# Fitting a nanobody to a Leptospira thiol-disulfide isomerase

The surface covered by this nanobody lay near the C-terminus of a Leptospira thiol-disulfide isomerase, where a helix bearing both hydrophobic and basic side chains ran beside a β-strand.

Target sequence, possibly one domain of the protein: MIVLDFWATWCEPCAKAVPTINEWKHSVSETDFVFRGINTDTTEPLDKIKKDMIRLNMSYPTLLDKDWKMTDFYKVEGIPCVLVFDRSGKIVYRQYGLEKEDLTGLLIRSHVWAKSDLP

Starting nanobody: EVQLQESGGGLVQAGGSLRLSCAASGSSFSTYDVGWYRQAPGKQREVVAVINTQGITGYVDSVKGRFTISRDNAKNTVYLQMNSLKPEDTAVYYCNVLPLYGGNVLEWGKGTLVTVSS

Computed backbone of the complex, before any changes:
Amino acid sequence: MIVLDFWATWCEPCAKAVPTINEWKHSVSETDFVFRGINTDTTEPLDKIKKDMIRLNMSYPTLLDKDWKMTDFYKVEGIPCVLVFDRSGKIVYRQYGLEKEDLTGLLIRSHVWAKSDLP
Amino acid sequence: EVQLQESGGGLVQAGGSLRLSCAASGSSFSTYDVGWYRQAPGKQREVVAVINTQGITGYVDSVKGRFTISRDNAKNTVYLQMNSLKPEDTAVYYCNVLPLYGGNVLEWGKGTLVTVSS
């Protein structure tokens, strides 16, 4: 399973979602799930993006989508946006906005997704 | 266009059992993941059990070993078997689909009240 977190340095709701995504990541198996940020800033320099990742305590690496190729391809219409992909590359979950209260449901669904995505 | 109807709630003594049913009209459940939720007075609605299209299940810790979610695709129905009921299980219980692209649930049904007395 792959979890993508679409975010930008100017996005305060994205920043507020990071602690929940960190807890999600730490509560699931690394053999079942890979977490990656997708940064959607078009003009911010890399060193500022890295500073924000440190400031937010992001526990997962981020990829740059400066031309929005991934953002447009997956039809991400706003941020924060979380996408979950199964082993075949199919999107099985899409969430705009993520709050602390969502975590219990995400953990239950993650267990079911990991079992459904068997080799 | 899909309408959800929960049933099977009632008053039961602690240690008792109930079986809840969730029927869908207007479309088939068989293509959806389905969850049971509950809402106690003054609290937020919370998911307690999930079943996917392949019959794989997941539960919150507070109900593991006591509750069993199941589905009967021929009857277009999802069930929640609740055993060893406790007063803290008192809530209105709801079902809903878990769409492939999360964040959107269907229009909620009226729910079914479960009251567990000590």

Numbering runs sequentially along each chain rather than by an antibody scheme. At the start, the binder's CDR2 and framework Val60 covered the target helix between Ile108 and Ser116, while CDR3 reached the helix's Arg109 and the strand from Ile91 to Arg94.

All structures and outcomes here were computed rather than measured, with each effect inferred by comparing predicted interfaces. Each trial made replacements in the template, the best binder so far.

## Trial 1: P99G

The backbone of Pro99, in CDR3, hydrogen-bonded to the target's Arg109. In our computational screen, P99G was predicted to strengthen binding, and it entered the template. Gly99 only grazed Arg109, and Leu100 took over from Tyr101 in packing against the target's Ile91. Removing the rigid proline may have let the loop settle differently.

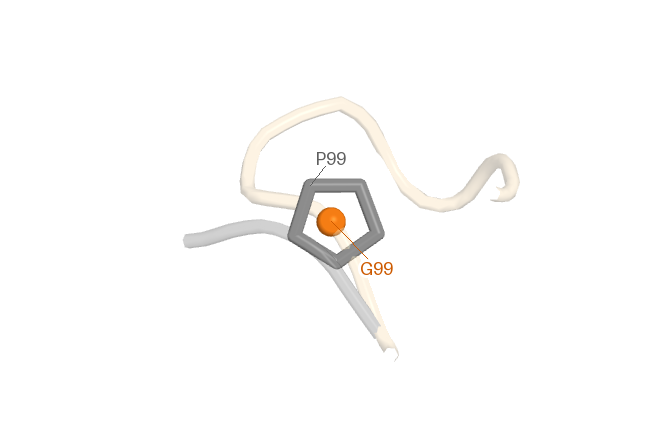
P99G, with the old side chain gray and the new one orange; target residues, blue in these close-ups, are too distant to appear. Only one of the repeated predictions is pictured each time, with dashes for its possible hydrogen bonds; only those that persist from model to model count as bonds in the text.

## Trial 2: Y101R

Tyr101 of CDR3 rested against the target's Arg94. The predicted binding outlook for Y101R was negative, so the template stood. The variant could not be placed reliably. Trading a ring that can stack on arginine for another positive charge may have been costly in this version of the loop.

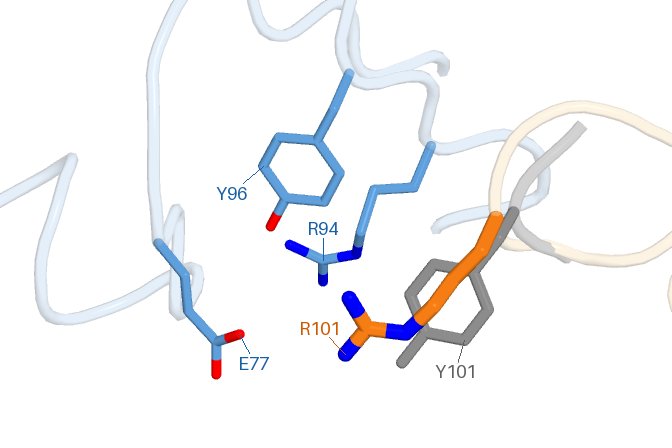
Y101R with target residues Glu77, Arg94 and Tyr96.

## Trial 3: L98D + L100P + Y101R

In CDR3, Leu98 leaned on the target's Arg109, Leu100 packed against Ile91 and Val92 and paired its backbone with Arg94, and Tyr101 lay on Arg94. The computed call was better, and all three replacements were carried forward.

Asp98 formed a salt bridge with Arg109 and packed on Tyr93, while Pro100 and Arg101 only brushed the strand. Binder residues Tyr37 and Val50 gained a hydrogen bond and packing, respectively, with Arg109, and Val47 met the target's Gly105. Charge pairing plausibly helped, though no replacement could be credited alone. Y101R, unfavorable by itself, was tolerable in this company.

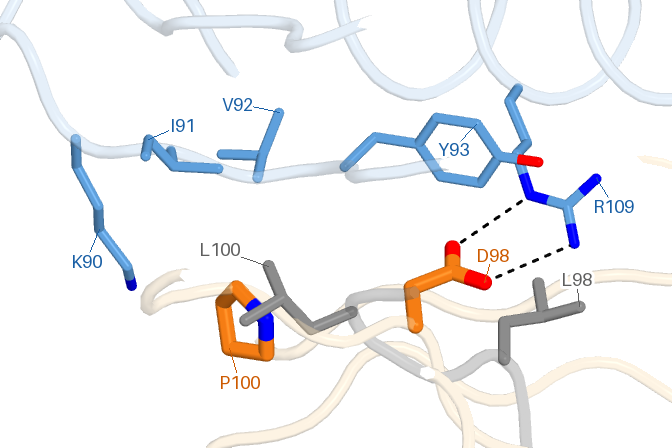
L98D and L100P with the target's Lys90 through Tyr93 and Arg109.

## Trial 4: G58W

Gly58 of CDR2 lightly touched the target's Ile108 and Val112. G58W was predicted to weaken binding greatly and was dropped. No trustworthy pose emerged, probably because an indole ring had no room so close to the helix.

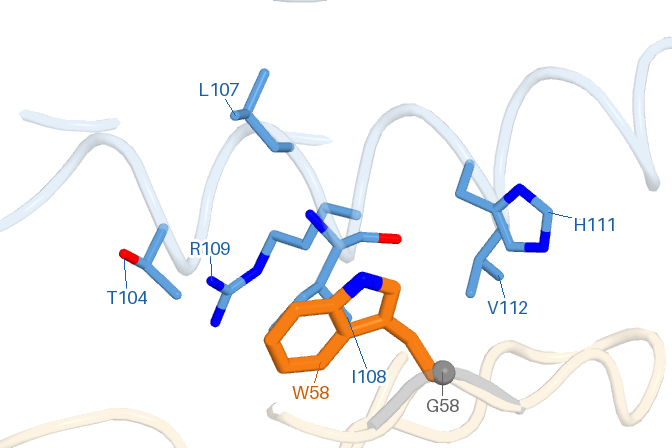
G58W laid onto the template's pose, with target residues including Ile108, His111 and Val112.

## Trial 5: D98K + G99P + L106E

Within CDR3, Asp98 held the salt bridge to the target's Arg109, Gly99 skimmed Arg94, and Leu106 had no steady partner. The modelled binding outlook was negative, and the template was kept. Lys98 packed on Tyr93 and Arg109, Pro99 grazed Ile91 and Val92, and both Lys98 and Glu106 hydrogen-bonded to the target's Gln95. Those bonds apparently did not offset reversing the charge beside Arg109 or stiffening the loop again.

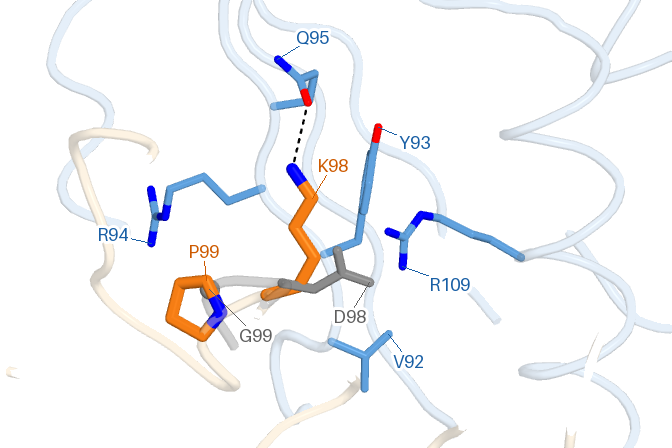
D98K and G99P with the target's Val92 through Gln95 and Arg109.

## Trial 6: I56G

Ile56 of CDR2 covered the target's Val112, Lys115 and Ser116. The prediction for I56G came out far worse, and it was discarded. Gly56 retained only a faint touch on Val112, suggesting that the branched hydrophobic side chain had been an important anchor at the helix end.

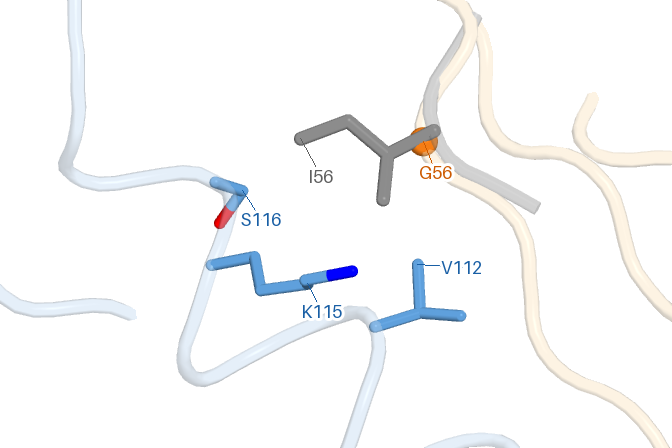
I56G with target residues Val112, Lys115 and Ser116.

## Trial 7: V50L + R101M + G102W

Val50 of CDR2 packed against the target's Ile108 and Arg109, while CDR3's Arg101 and Gly102 brushed Arg94. Our screen predicted much weaker binding, so none was adopted. Leu50 kept the same partners, Met101 had no steady one, and Trp102 packed on Arg94. However, Val47 lost the target's Gly105 and Asp98 lost Tyr93, hinting that added bulk had shifted the binder.

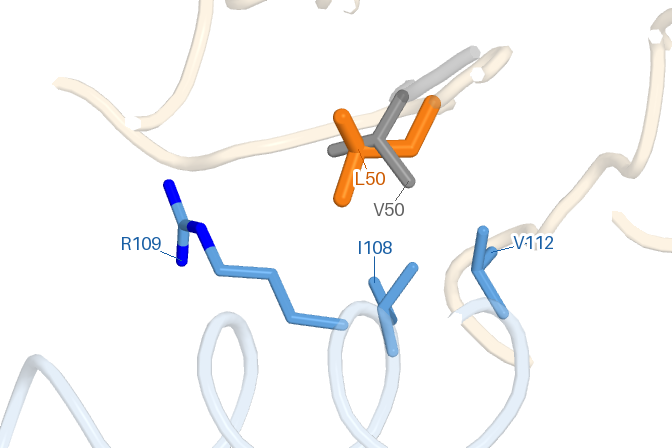
V50L with target residues Ile108, Arg109 and Val112.

## Trial 8: D98E

The binder's Asp98 sat against the target's Tyr93 and paired with Arg109. For D98E, the predicted binding outlook was strongly negative, and aspartate stayed. The complex had no dependable pose. Since glutamate keeps the charge but adds a methylene, the site seemed sensitive to reach as well as charge.

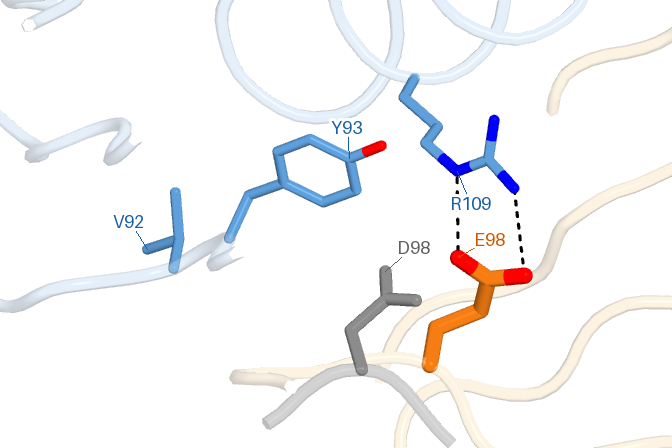
D98E with target residues Val92, Tyr93 and Arg109.

## Trial 9: N52L + Q54H + N104Y

In CDR2, Asn52 packed on the target's Val112 and hydrogen-bonded to Ser116, which Gln54 grazed; CDR3's Asn104 grazed Tyr96. The computed call was far worse, leaving the template unchanged. The binder's placement became uncertain. Leucine cannot make asparagine's side-chain hydrogen bond, though the other replacements may have contributed.

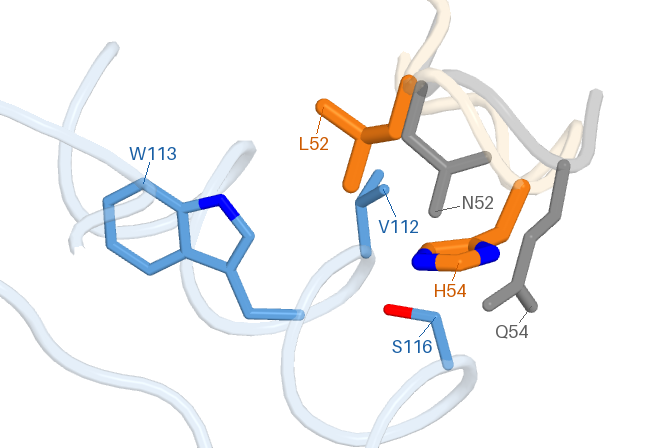
N52L and Q54H laid onto the template's pose, with the target's Val112, Trp113 and Ser116.

## Trial 10: D98T + R101H + G103S

The binder's Asp98 engaged the target's Tyr93 and Arg109, while Arg101 and Gly103 skimmed Arg94. This combination was predicted to weaken binding and was set aside. Ser103 gained a backbone hydrogen bond with Arg94 and packed on Gln95, and His101 remained peripheral. Neutral Thr98 scarcely reached Tyr93 or Arg109, so the lost salt bridge may have outweighed the gains.

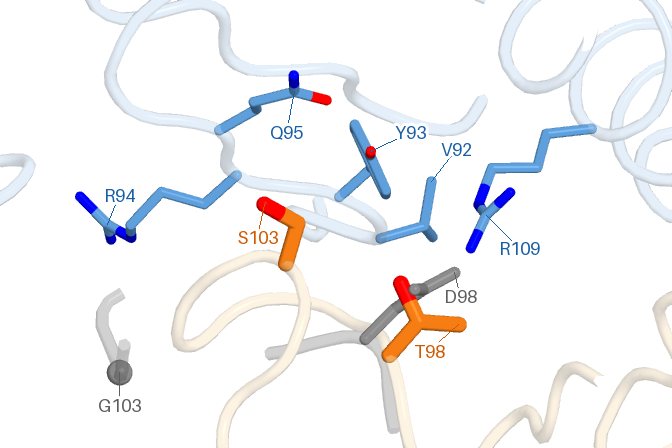
D98T and G103S with the target's Val92 through Gln95 and Arg109.

## Trial 11: I56V + G58A + P100A

The binder's Ile56 spanned the target's Val112, Lys115 and Ser116, Gly58 brushed Ile108 and Val112, and Pro100 brushed Ile91. The modelled binding outlook was sharply negative, and the template remained.

Ala58 packed on Ile108 and His111, and Ala100 on Ile91 and Val92, with a backbone bond to the latter. But Val56 no longer reached Ser116, Val50 lost Arg109, and Asp98 lost Tyr93. A shorter anchor or crowding at position 58 could have unsettled the fit despite the new contacts.

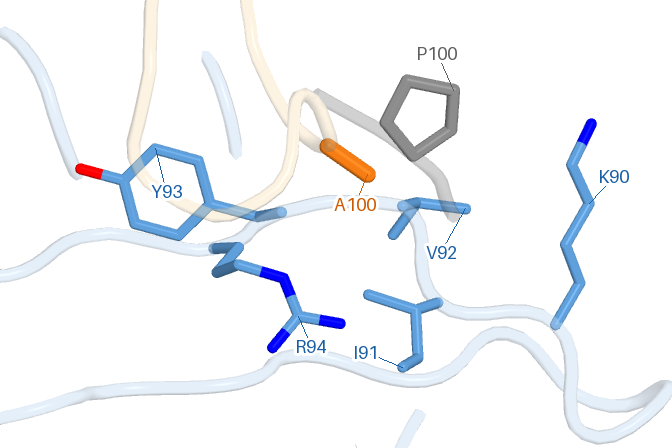
P100A with the target's Lys90 through Arg94.

## Trial 12: Y59S + G102P + V105F

Tyr59 of CDR2 grazed the target's Ile108; in CDR3, Gly102 grazed Arg94 and Val105 had no steady contact. The predicted verdict was worse, so these were not retained. Ser59 still grazed Ile108, while Pro102 and Phe105 had no lasting partners. The cost seemed indirect: despite new framework packing on the helix, Tyr37 and Val50 lost Arg109, Asp98 lost Tyr93, and the binder's Glu46 approached the target's like-charged Asp102.

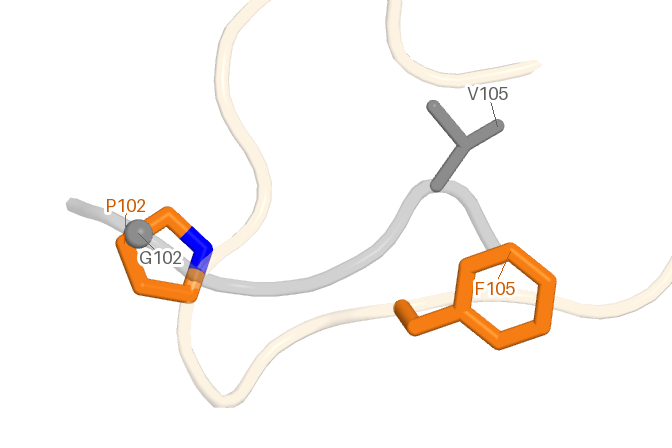
G102P and V105F, with the old binder laid onto the new pose and no target residue close enough to draw.

## Trial 13: D98W + G99L + P100S

In CDR3, Asp98 contacted the target's Tyr93 and Arg109, Gly99 skimmed Arg94, and Pro100 skimmed Ile91. The screen predicted weaker binding, and the template was unchanged. Trp98 packed on Arg109, Leu99 found no steady partner, Ser100 brushed Ile91 and Val92, and framework Val60 lost Ile108. An aromatic contact was probably a poor substitute for the salt bridge.

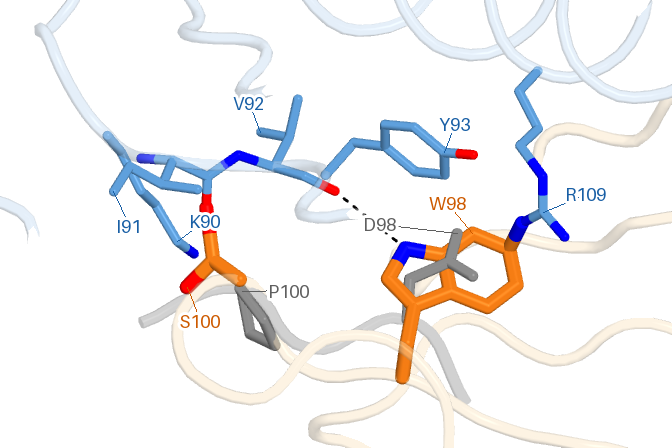
D98W and P100S with the target's Lys90 through Tyr93 and Arg109.

## Trial 14: R101I

The binder's Arg101 made only glancing contact with the target's Arg94. R101I had a negative predicted binding outlook and was not kept. Ile101 touched Arg94 just as lightly, while Val50 lost its packing on Arg109. The local contacts did not explain the decline.

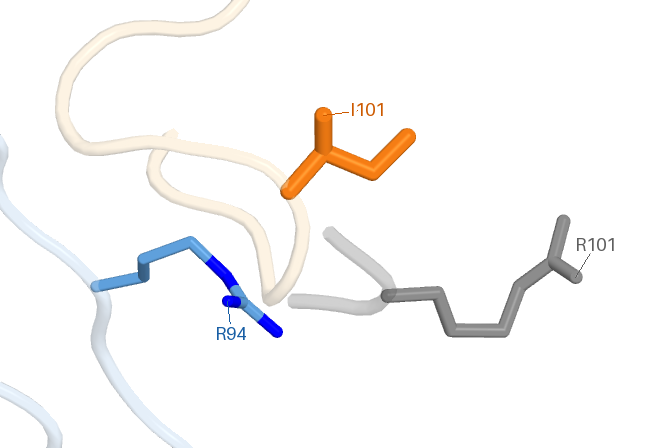
R101I with the target's Arg94, the old binder laid onto the new pose.

## Trial 15: G99R

Gly99 of CDR3 lay at the edge of the target's Arg94. The computed call for G99R was better, and it joined the template. Arg99 itself hardly touched Arg94, but Pro100 now packed on the target's Val92 and Tyr93. Meanwhile Val60 lost Ile108, and Arg101 approached the target's like-charged Lys90. The benefit probably came from reseating the loop against the strand.

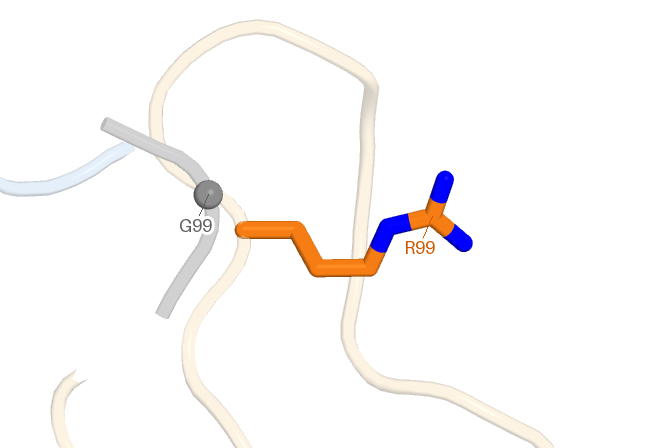
G99R, with no target residue close enough to draw.

## Trial 16: V34M + Q54L + D98Y

Val34 of CDR1 had no steady target contact, Gln54 brushed the target's Ser116, and Asp98 engaged Tyr93 and Arg109. Binding was predicted to weaken greatly, and the set was rejected. No reliable pose was found. Losing the acidic partner for Arg109 was a plausible cause, though not an isolated one.

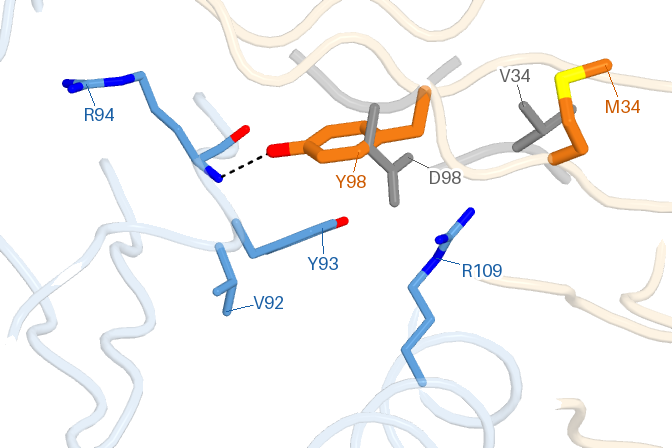
D98Y and V34M with the target's Val92 through Arg94 and Arg109.

## Trial 17: D98F

The binder's Asp98 again began against the target's Tyr93 and Arg109. The modelled binding outlook for D98F was strongly negative, so aspartate remained. Phe98 packed on Arg109 without a salt bridge and lost Tyr93. Pro100 also lost Tyr93, along with a backbone hydrogen bond to Arg94, suggesting that the small acid had helped position the wider loop.

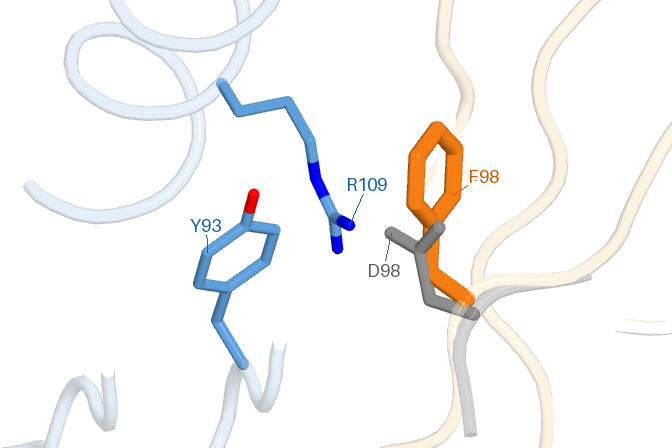
D98F with target residues Tyr93 and Arg109.

## Trial 18: G58S + D98L + G103R

The binder's Gly58 skimmed the target's Ile108 and Val112, Asp98 met Tyr93 and Arg109, and Gly103 had no steady partner. The predicted call was far worse, and the template stood. The variant could not be positioned with confidence. Removing the salt bridge and crowding the helix were both possible causes.

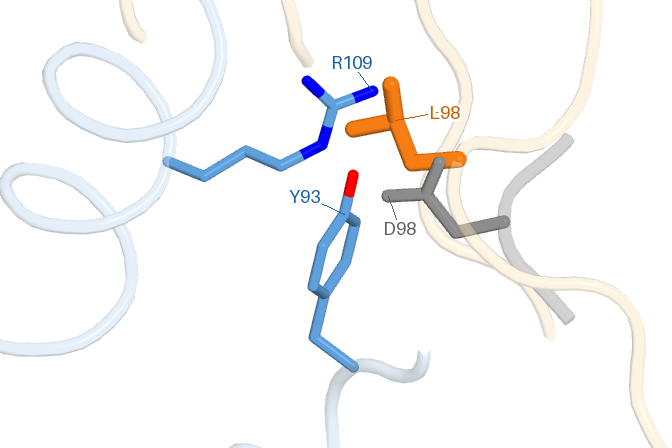
D98L laid onto the template's pose, with the target's Tyr93 and Arg109.

## The resulting design

The best design came from trial 15 and carried L98D + P99R + L100P + Y101R. It was predicted to bind far better than the start, with moderate confidence in the modelled interface.

Final nanobody: EVQLQESGGGLVQAGGSLRLSCAASGSSFSTYDVGWYRQAPGKQREVVAVINTQGITGYVDSVKGRFTISRDNAKNTVYLQMNSLKPEDTAVYYCNVDRPRGGNVLEWGKGTLVTVSS

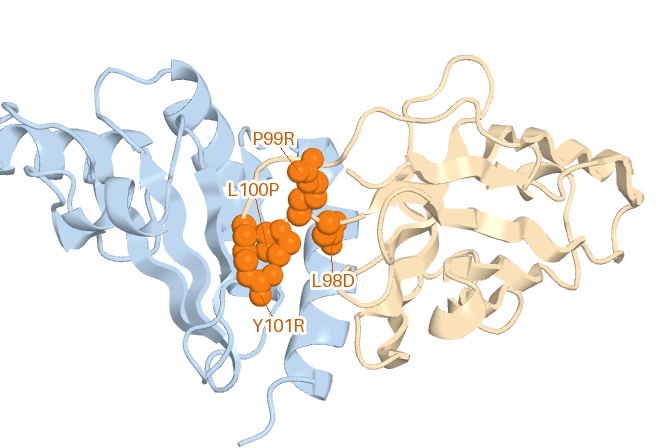
The final complex, with the target pale blue, the binder pale orange and side chains that differ from the start as orange spheres.

## What this target wants from a binder

The predictions favored a short acid at binder position 98, against the target's Tyr93 and paired with Arg109, which Tyr37 also hydrogen-bonded. Glutamate and phenylalanine each fared far worse alone, and every combination that removed the aspartate fell short.

Along the target helix, the favored design placed hydrophobic Val47 and Val50 around Ile108 and Ile56 over Val112 and Lys115, with polar Asn52 bonding to Ser116. Glycine was preferred at 58, although only tryptophan was tested there alone.

Against the strand, the models favored Pro100 on the target's Ile91 through Tyr93, flanked by arginines whose apparent value was indirect and, at 101, dependent on the surrounding loop. They argued against shrinking Ile56, adding bulk at 58, or gaining peripheral contacts at the expense of those around the target's Tyr93 and Arg109.